A glutamate in a surface loop of the target, a DUF2171 domain-containing protein from Streptomyces, meets both chains of the starting antibody Fv. Nothing here rests on binding measurements: every structure and outcome is predicted.

Target: MAAEQPTMLSHGKLPWPRETLVIDTVSERTGHLVGVIEERTKEGGKVVSRQAFMRPEGGGIEWDVPLERIKRVTEADKA

Starting Fv: VH: EVKLVESGGGLVQPGGSLKLSCATSGFTFSDYNMYWVRQNSEKRLEWVAFIRNDGSKKFYADIVKGRFTISRDNAKNTLYLQMSRLKSEDTAMYYCTRSTRSGSSGTIIFGNLYDWGQGTLVTVSA VL: DIQMTQTTSSLSASLGDRVTISCRASQDVGEQLNWYQQKPDGTVKLLIFYADILRSGVPSRFSGSGSGTDYSLTISNLEQEDIATYFCQQAVSKPITFGGGTKLEIL

Modelled complex:
């Protein structure tokens, strides 16, 4: 297993307001968007990943998915 | 009901070892990332270690790196902390905490500590 | 590392009072800011996460606010059970870090 590059985390810009209802297009789970965390290399500042954090309906514990996998529910309705 | 129960604390001499356990129930243990957090005699809270829900990622505070090992047994719903080469500054109440779920394949880890056990006391004294 | 500062280490108030506990981060934490209550017996509970979202089951007299580097926990209508130490914590960067705590006593 290769060692990971050193990275740092920061908050990222939300594509929609906090609490927007979103869907993970792979798992088909829905939740409310509560945050985006961006991971960048310490050397060069290159973005390694962006994760969206979703809180389930009813106030449970959030989970993360790659930001590019989520869509606003109104966008999912177009499918 | 979510339950986290730590055990294995006690009195140990400097240089000694202890293994802490955290028995869990009331939730699907293998879905959740877990932390160890400690509180010293001055009541300061300090992160100790993190383990991903599947055990694939582990992170440690710099002051314990190389001396402590976090692990989990998802079949037994139990979190562990192996502590070695203990020092007086390791004296603290050690808490097991349940954090976020891991979703897909991300490496980013939120540090929300949703549920805490009652703690187990470790005292390192000559 | 992100340092979390609670400048008030101890605070006394009367039943029914409104109190505000402050927390400052050494850098912008993007509202990834949590508040914990530790009772005198050592029991710790998450009260508020993401700066202003109450954990299910937390009384509505607790509220959180703030953005950037400055955050507050407000407790209105103090009750005897609110005797505790309150900690803020940033949840965005490794290592996750806590404020030093504010001990609340009821006169």
């Amino acid at each position: 297993m290769a060692a990971e590059q050193p990275t740092m985390l920061s908050h990222g810009k939300l594509p929609w307001p906090r609490e927007t209802l979103v869907i993970d297009t792979v798992s088909e789970r829905t939740g409310h968007l509560v945050g985006v965390i961006e991971e960048r290399t310490k050397e060069g500042g290159k973005v390694v990943s962006r994760q969206a954090f979703m809180r389930p309906e009813g106030g449970g514990i959030e989970w993360d998915v790659p930001l590019e996998r989520i869509k606003r529910v109104t966008e999912a309705d177009k499918a | 009901e979510v339950k986290l129960v730590e055990s294995g604390g006690g009195l140990v001499q400097p240089g000694g070892s202890l293994k802490l356990s955290c028995a869990t129930s009331g939730f699907t243990f293998s879905d959740y990332n877990m932390y160890w957090v400690r509180q010293n005699s001055e009541k300061r809270l300090e992160w100790v270690a993190f383990i991903r829900n599947d055990g694939s990622k582990k992170f440690y505070a710099d002051i314990v790196k190389g001396r402590f090992t976090i692990s989990r047994d998802n079949a037994k719903n139990t979190l562990y902390l192996q502590m070695s080469r203990l020092k007086s500054e390791d004296t603290a109440m050690y808490y097991c905490t349940r954090s976020t779920r891991s979703g897909s394949s991300g490496t980013i880890i939120f540090g929300n500590l949703y549920d805490w056990g009652q703690g187990t006391l470790v005292t390192v004294s000559a | 590392d992100i340092q979390m500062t609670q400048t008030t280490s101890s605070l006394s108030a009367s039943l029914g009072d409104r109190v505000t506990i402050s927390c400052r981060a050494s850098q912008d934490v993007g509202e990834q800011l949590n508040w914990y209550q530790q009772k005198p017996d050592g029991t710790v509970k998450l009260l508020i996460f993401y700066a202003d979202i109450l954990r299910s089951g937390v009384p509505s007299r607790f509220s959180g606010s703030g953005s950037g580097t400055d955050y507050s926990l407000t407790i209105s209508n103090l009750e005897q059970e609110d005797i505790a130490t309150y900690f803020c914590q940033q949840a965005v960067s490794k290592p996750i870090t806590f404020g030093g705590g504010t001990k609340l006593e009821i006169l």

Antibody residues are marked HC (heavy chain) or LC (light chain) and numbered sequentially along each chain. Unmarked residues, including that glutamate, Glu62, belong to the target. Each candidate is built on the parent, the best design so far.

## Candidate 1: HC R101H and HC I108F

In CDR-H3, HC Arg101 pairs backbones with Glu62 and touches Trp63, while HC Ile108 lies across Ile37, Glu38, Glu39, Gln51 and Phe53. Predicted affinity after both mutations stands far below the parent's. No reliable pose emerges. The phenyl ring may not fit, but the two effects cannot be separated.

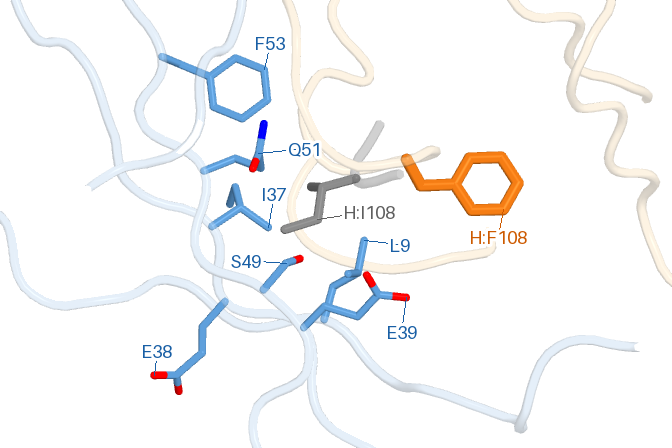
HC I108F, overlaid on the parent's pose near Ile37, Gln51 and Phe53, with the old side chain gray, the new one orange and target residues blue. Only one of the repeated predictions is pictured each time, with dashes for its possible hydrogen bonds; a bond that most other predictions lack is treated as absent in the text.

## Candidate 2: HC F110L

HC Phe110, also in CDR-H3, rests on Ile37 and Phe53. Leucine makes a much better predicted binder, which becomes the parent. It keeps both contacts and reaches Glu62, while HC Ser105 meets Gln51 and HC Gly103 loses a backbone bond to Asp64. A smaller hydrophobic group probably settles more easily here.

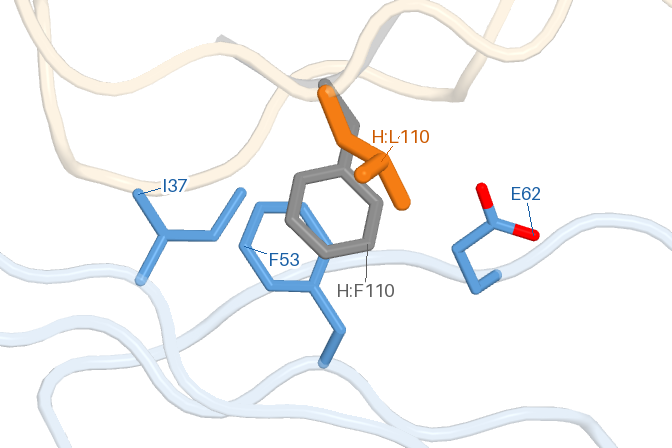
HC F110L beside Ile37, Phe53 and Glu62.

## Candidate 3: HC L110Y

Tyrosine replaces the leucine touching Ile37, Phe53 and Glu62. In silico, affinity declines sharply. The HC Gly103 bond returns, but contact with Ile37 goes, suggesting again that a ring suits this patch less well than leucine.

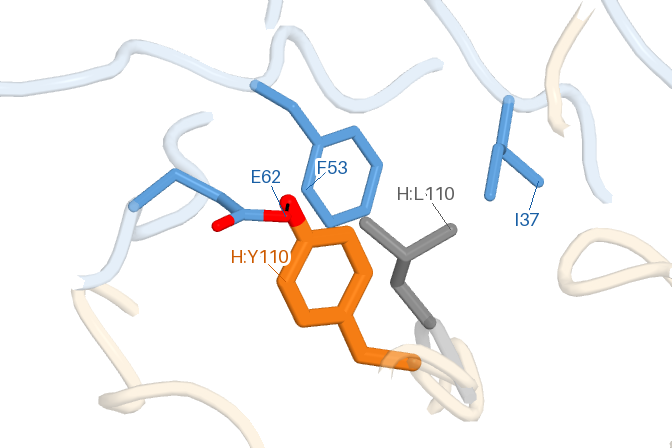
HC L110Y with Ile37, Phe53 and Glu62.

## Candidate 4: HC Y32F and LC V92P

HC Tyr32 in CDR-H1 touches Ile61, and LC Val92 in CDR-L3 touches Ser10 and His11. Predicted binding moves steeply upward, and both mutations carry forward. The new residues keep those partners, and HC Gly103 and HC Ser104 gain backbone hydrogen bonds with Asp64. Proline may stiffen its loop and phenylalanine may better suit nonpolar Ile61, but neither can be credited alone.

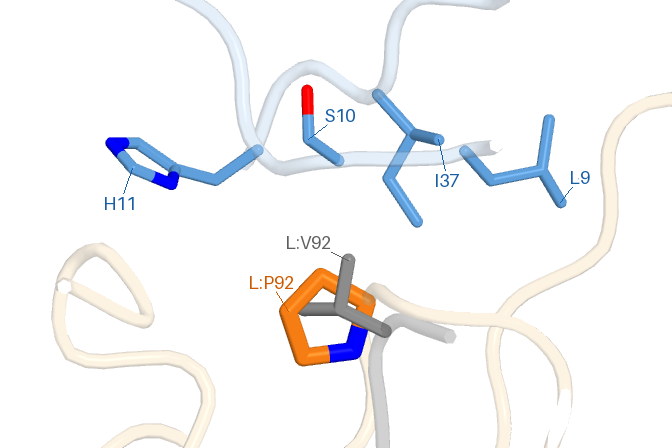
LC V92P near Ser10 and His11.

## Candidate 5: HC L110E and LC P92L

HC Leu110 now sits against Ile37 and Phe53, and LC Pro92 against Ser10 and His11. Modelled affinity after the pair stands far below the parent's, with no dependable pose. Burying a carboxylate against hydrophobic residues is probably costly, though losing proline could also contribute.

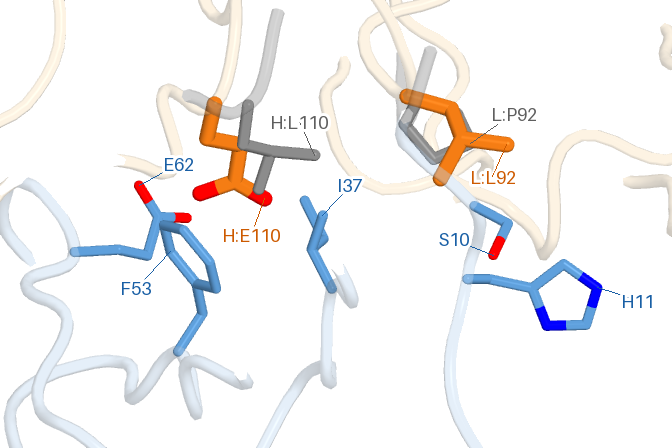
LC P92L and HC L110E with Ser10, His11, Ile37 and Phe53.

## Candidate 6: LC V29R

LC Val29 in CDR-L1 only grazes His11. Arginine gives a much worse predicted binder, and the complex cannot be placed with confidence. So slight a contact explains little; valine may instead support the loop's shape.

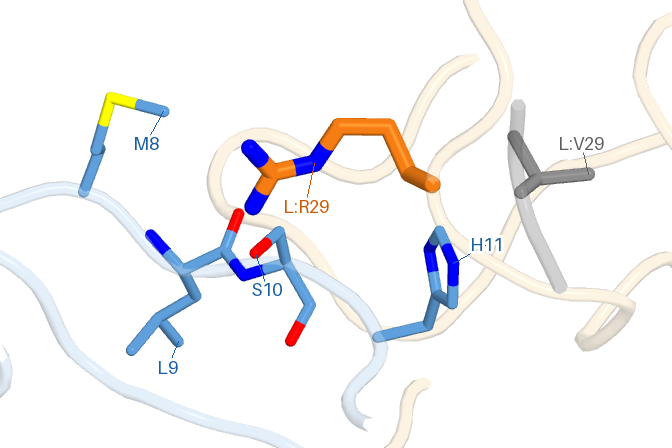
LC V29R overlaid on the parent's pose near Ser10 and His11.

## Candidate 7: LC Y50E

LC Tyr50 in CDR-L2 touches Val34, hydrogen-bonds to Glu62, and bonds to Arg18 through its backbone. With glutamate, computed affinity falls steeply. A salt bridge forms with Arg55, but the Glu62 contacts vanish and the new charge lies near Glu19. Repulsion and lost packing probably outweigh the ion pair.

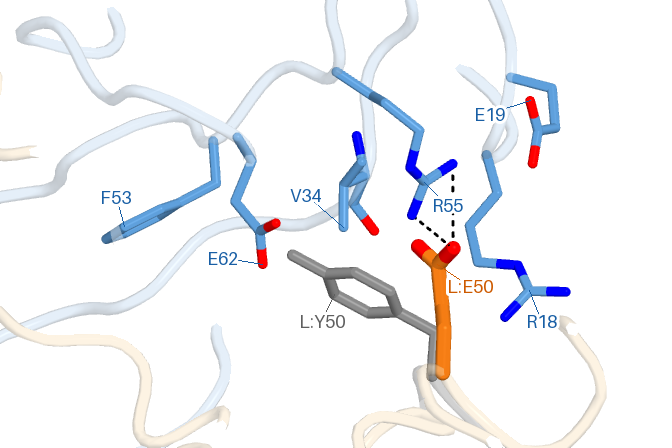
LC Y50E among Arg18, Glu19, Val34, Arg55 and Glu62.

## Candidate 8: LC S93F

LC Ser93 in CDR-L3 just brushes Leu9. Predicted binding moves sharply downward. Phenylalanine lies against Leu9 and Ser10, but HC Ser104 loses its Asp64 bond and HC Ile108 leaves Glu38 and Ser49. The added bulk may nudge CDR-H3 out of place.

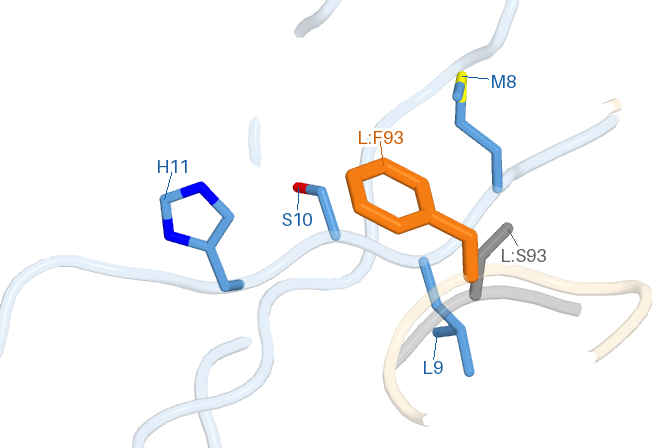
LC S93F beside Leu9 and Ser10.

## Candidate 9: LC P92I

Isoleucine replaces the proline resting on Ser10 and His11. Predicted affinity stands well below the parent's. The new side chain meets Leu9 instead, and the backbone pairing of HC Gly103 and HC Ser104 with Asp64 disappears. Proline may help position both chains.

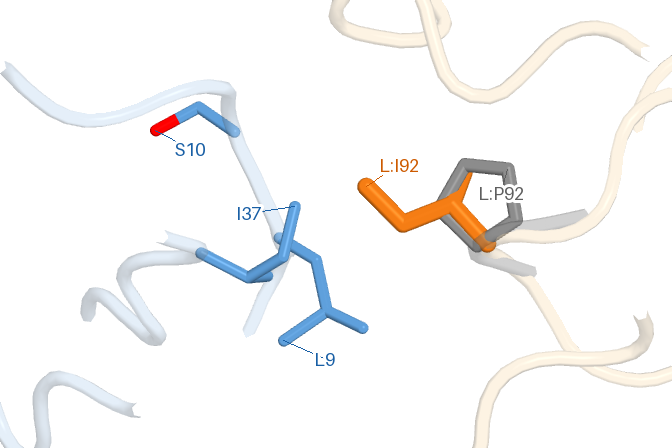
LC P92I near Leu9, Ser10 and Ile37, with the parent overlaid on the new pose.

## Candidate 10: LC P92F

The same proline, against Ser10 and His11, becomes phenylalanine. The result is a far worse predicted binder with no trustworthy pose. As with isoleucine, this suggests that the spot prefers a compact, rigid residue.

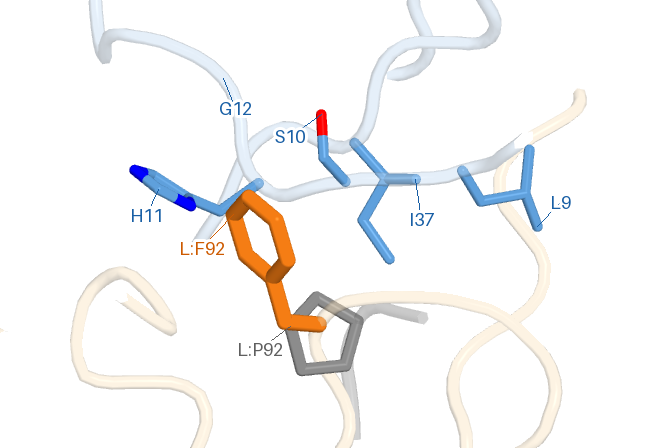
LC P92F overlaid on the parent's pose near Ser10, His11 and Ile37.

## Candidate 11: LC S93T

LC Ser93, at the fringe of Leu9, gains a methyl group. In silico, affinity is about on par with the parent's, so serine stays. Threonine only skims Leu9 and Ser10, and is apparently small enough to be tolerated.

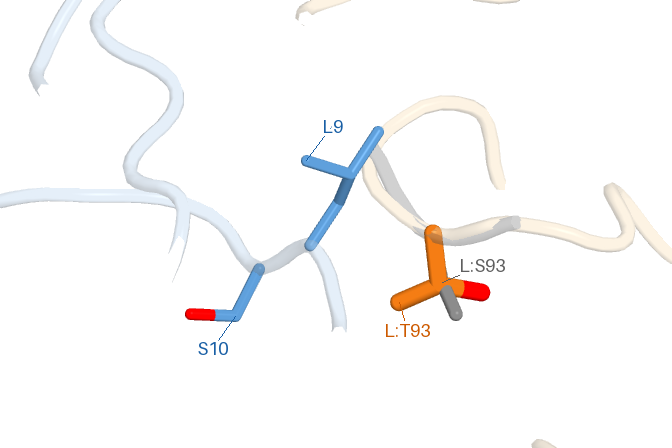
LC S93T beside Leu9 and Ser10.

## Candidate 12: HC Y114N

HC Tyr114 in CDR-H3 covers Ile61 and Glu62 and hydrogen-bonds to the latter. Predicted binding heads steeply downward, leaving no credible pose. Asparagine is probably too short to supply either the packing or the bond.

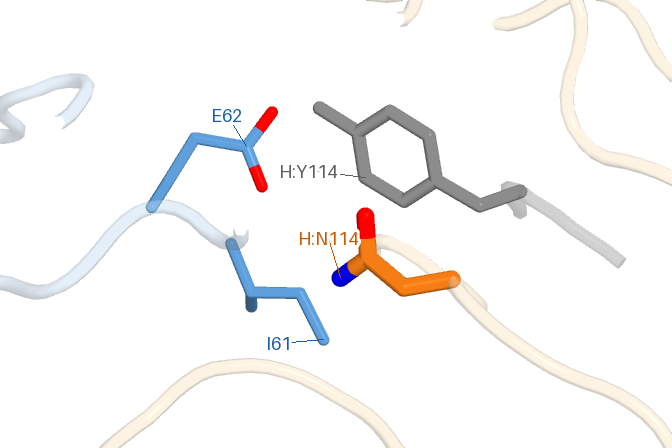
HC Y114N with Ile61 and Glu62.

## Candidate 13: LC Y50D

Aspartate replaces the tyrosine spanning Arg18, Val34 and Glu62. Modelled affinity stands far below the parent's. The backbone bond to Arg18 survives and an Arg55 salt bridge appears, but Val34 and Glu62 are released. Both acids lose the Glu62 contacts, which points to their importance.

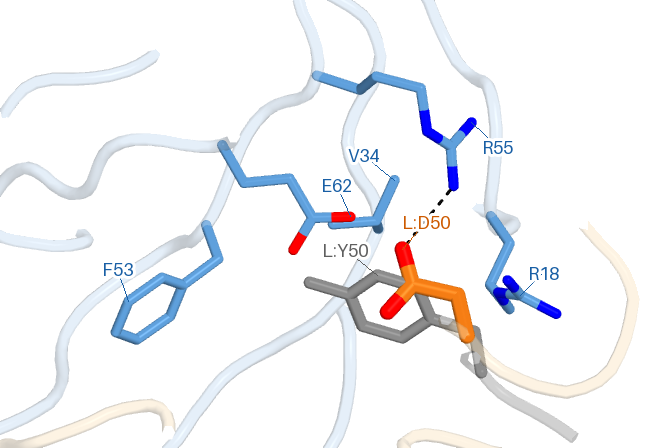
LC Y50D among Arg18, Val34, Arg55 and Glu62.

## Candidate 14: LC I53F

LC Ile53 in CDR-L2 leans on Arg18. Phenylalanine yields a much weaker predicted binder. It additionally reaches Glu19, Val34 and Arg55, yet HC Arg101 loses its packing on Ile61 and HC Ser104 its Asp64 bond. Extra contact here may come at CDR-H3's expense.

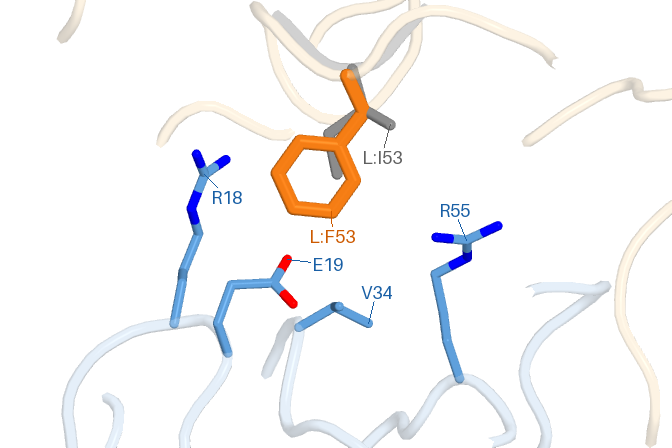
LC I53F among Arg18, Glu19, Val34 and Arg55.

## Candidate 15: LC F49I

LC Phe49, a framework residue, lies against Arg55. Computed affinity roughly matches the parent's, and the mutation is not kept. Isoleucine hardly reaches Arg55, so that contact seems to contribute little.

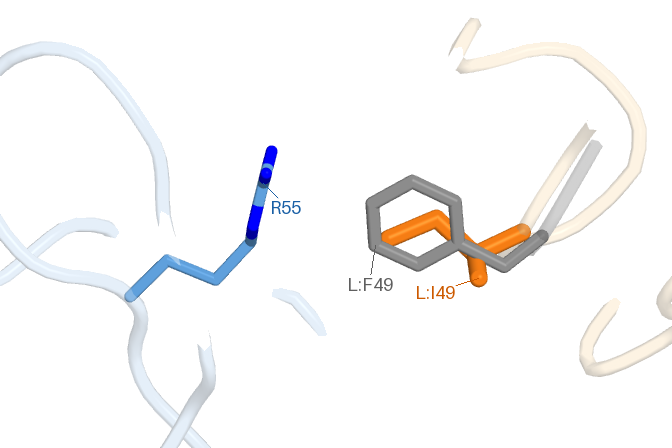
LC F49I beside Arg55.

## Candidate 16: LC D52W

LC Asp52 in CDR-L2 forms a salt bridge with Arg18. Predicted binding turns sharply downward. Tryptophan rests on Glu19 and LC Glu31 takes over the bridge, but hydrogen bonds from HC Gly103 to Asp64 and from LC Gln32 to Val36 are lost. The replacement ion pair may require a less favorable fit.

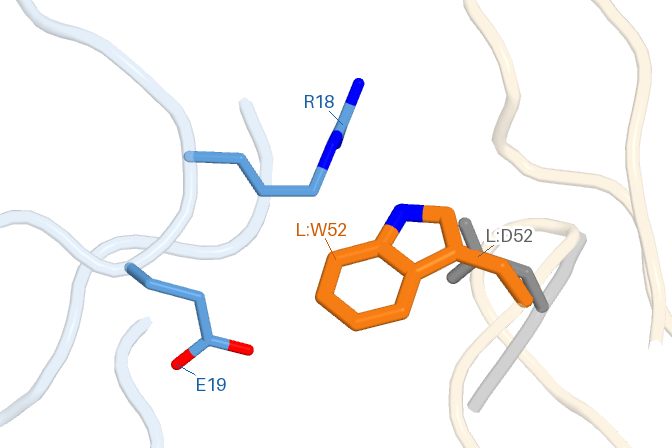
LC D52W with Arg18 and Glu19.

## Candidate 17: HC N112R and LC Y50Q

HC Asn112 in CDR-H3 and LC Tyr50 both hydrogen-bond to Glu62. Predicted affinity after both mutations stands far below the parent's. Arginine forms a salt bridge with Glu62, but the pose shifts, glutamine lands on His11, and HC Gly103 lets go of Asp64. Either mutation could be responsible.

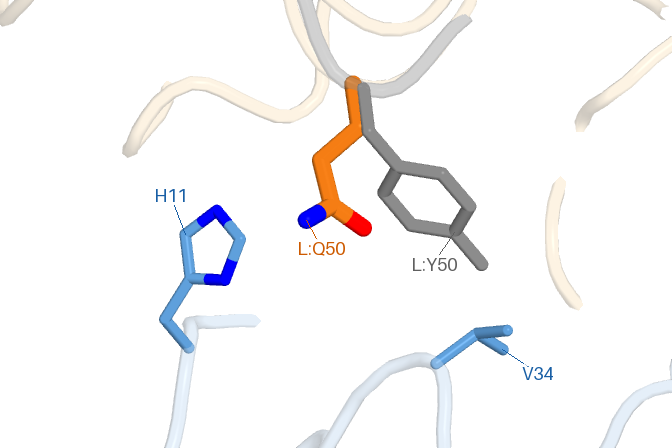
LC Y50Q near His11 and Val34, with the parent overlaid on the new pose.

## What the target wants

The best design is candidate 4, carrying HC Y32F, HC F110L and LC V92P. It is predicted to bind far better than the start, with a confidently modelled interface.

Final Fv: VH: EVKLVESGGGLVQPGGSLKLSCATSGFTFSDFNMYWVRQNSEKRLEWVAFIRNDGSKKFYADIVKGRFTISRDNAKNTLYLQMSRLKSEDTAMYYCTRSTRSGSSGTIILGNLYDWGQGTLVTVSA VL: DIQMTQTTSSLSASLGDRVTISCRASQDVGEQLNWYQQKPDGTVKLLIFYADILRSGVPSRFSGSGSGTDYSLTISNLEQEDIATYFCQQAPSKPITFGGGTKLEIL

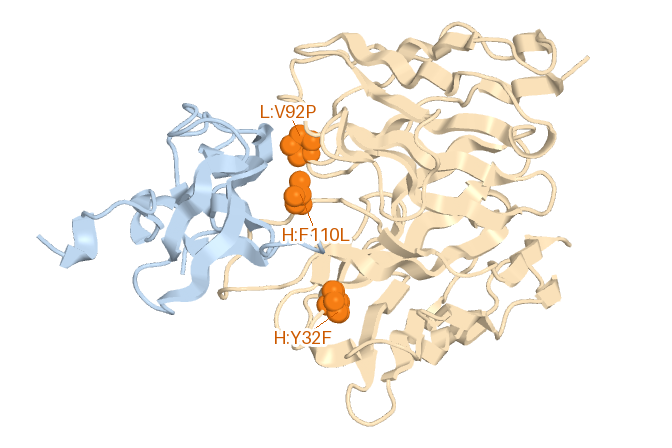
The final complex, with the target pale blue, the binder pale orange and side chains that differ from the start as orange spheres.

The predictions favor aliphatic side chains over Ile37 and Phe53: leucine at HC 110, beside the original HC Ile108. Around Ile61 and Glu62, they favor keeping HC Phe32 and the neutral hydrogen-bond donors HC Asn112, HC Tyr114 and LC Tyr50. The CDR-H3 backbone should stay paired with Glu62 and Asp64.

On the light chain, they favor proline at LC 92 against Ser10 and His11, a small residue at LC 93, valine at LC 29 and aspartate at LC 52 facing Arg18. LC 49 tolerates either phenylalanine or isoleucine. They argue against rings at HC 110, bulky aromatics at LC 52, 53, 92 and 93, and trading LC Tyr50 for a salt bridge.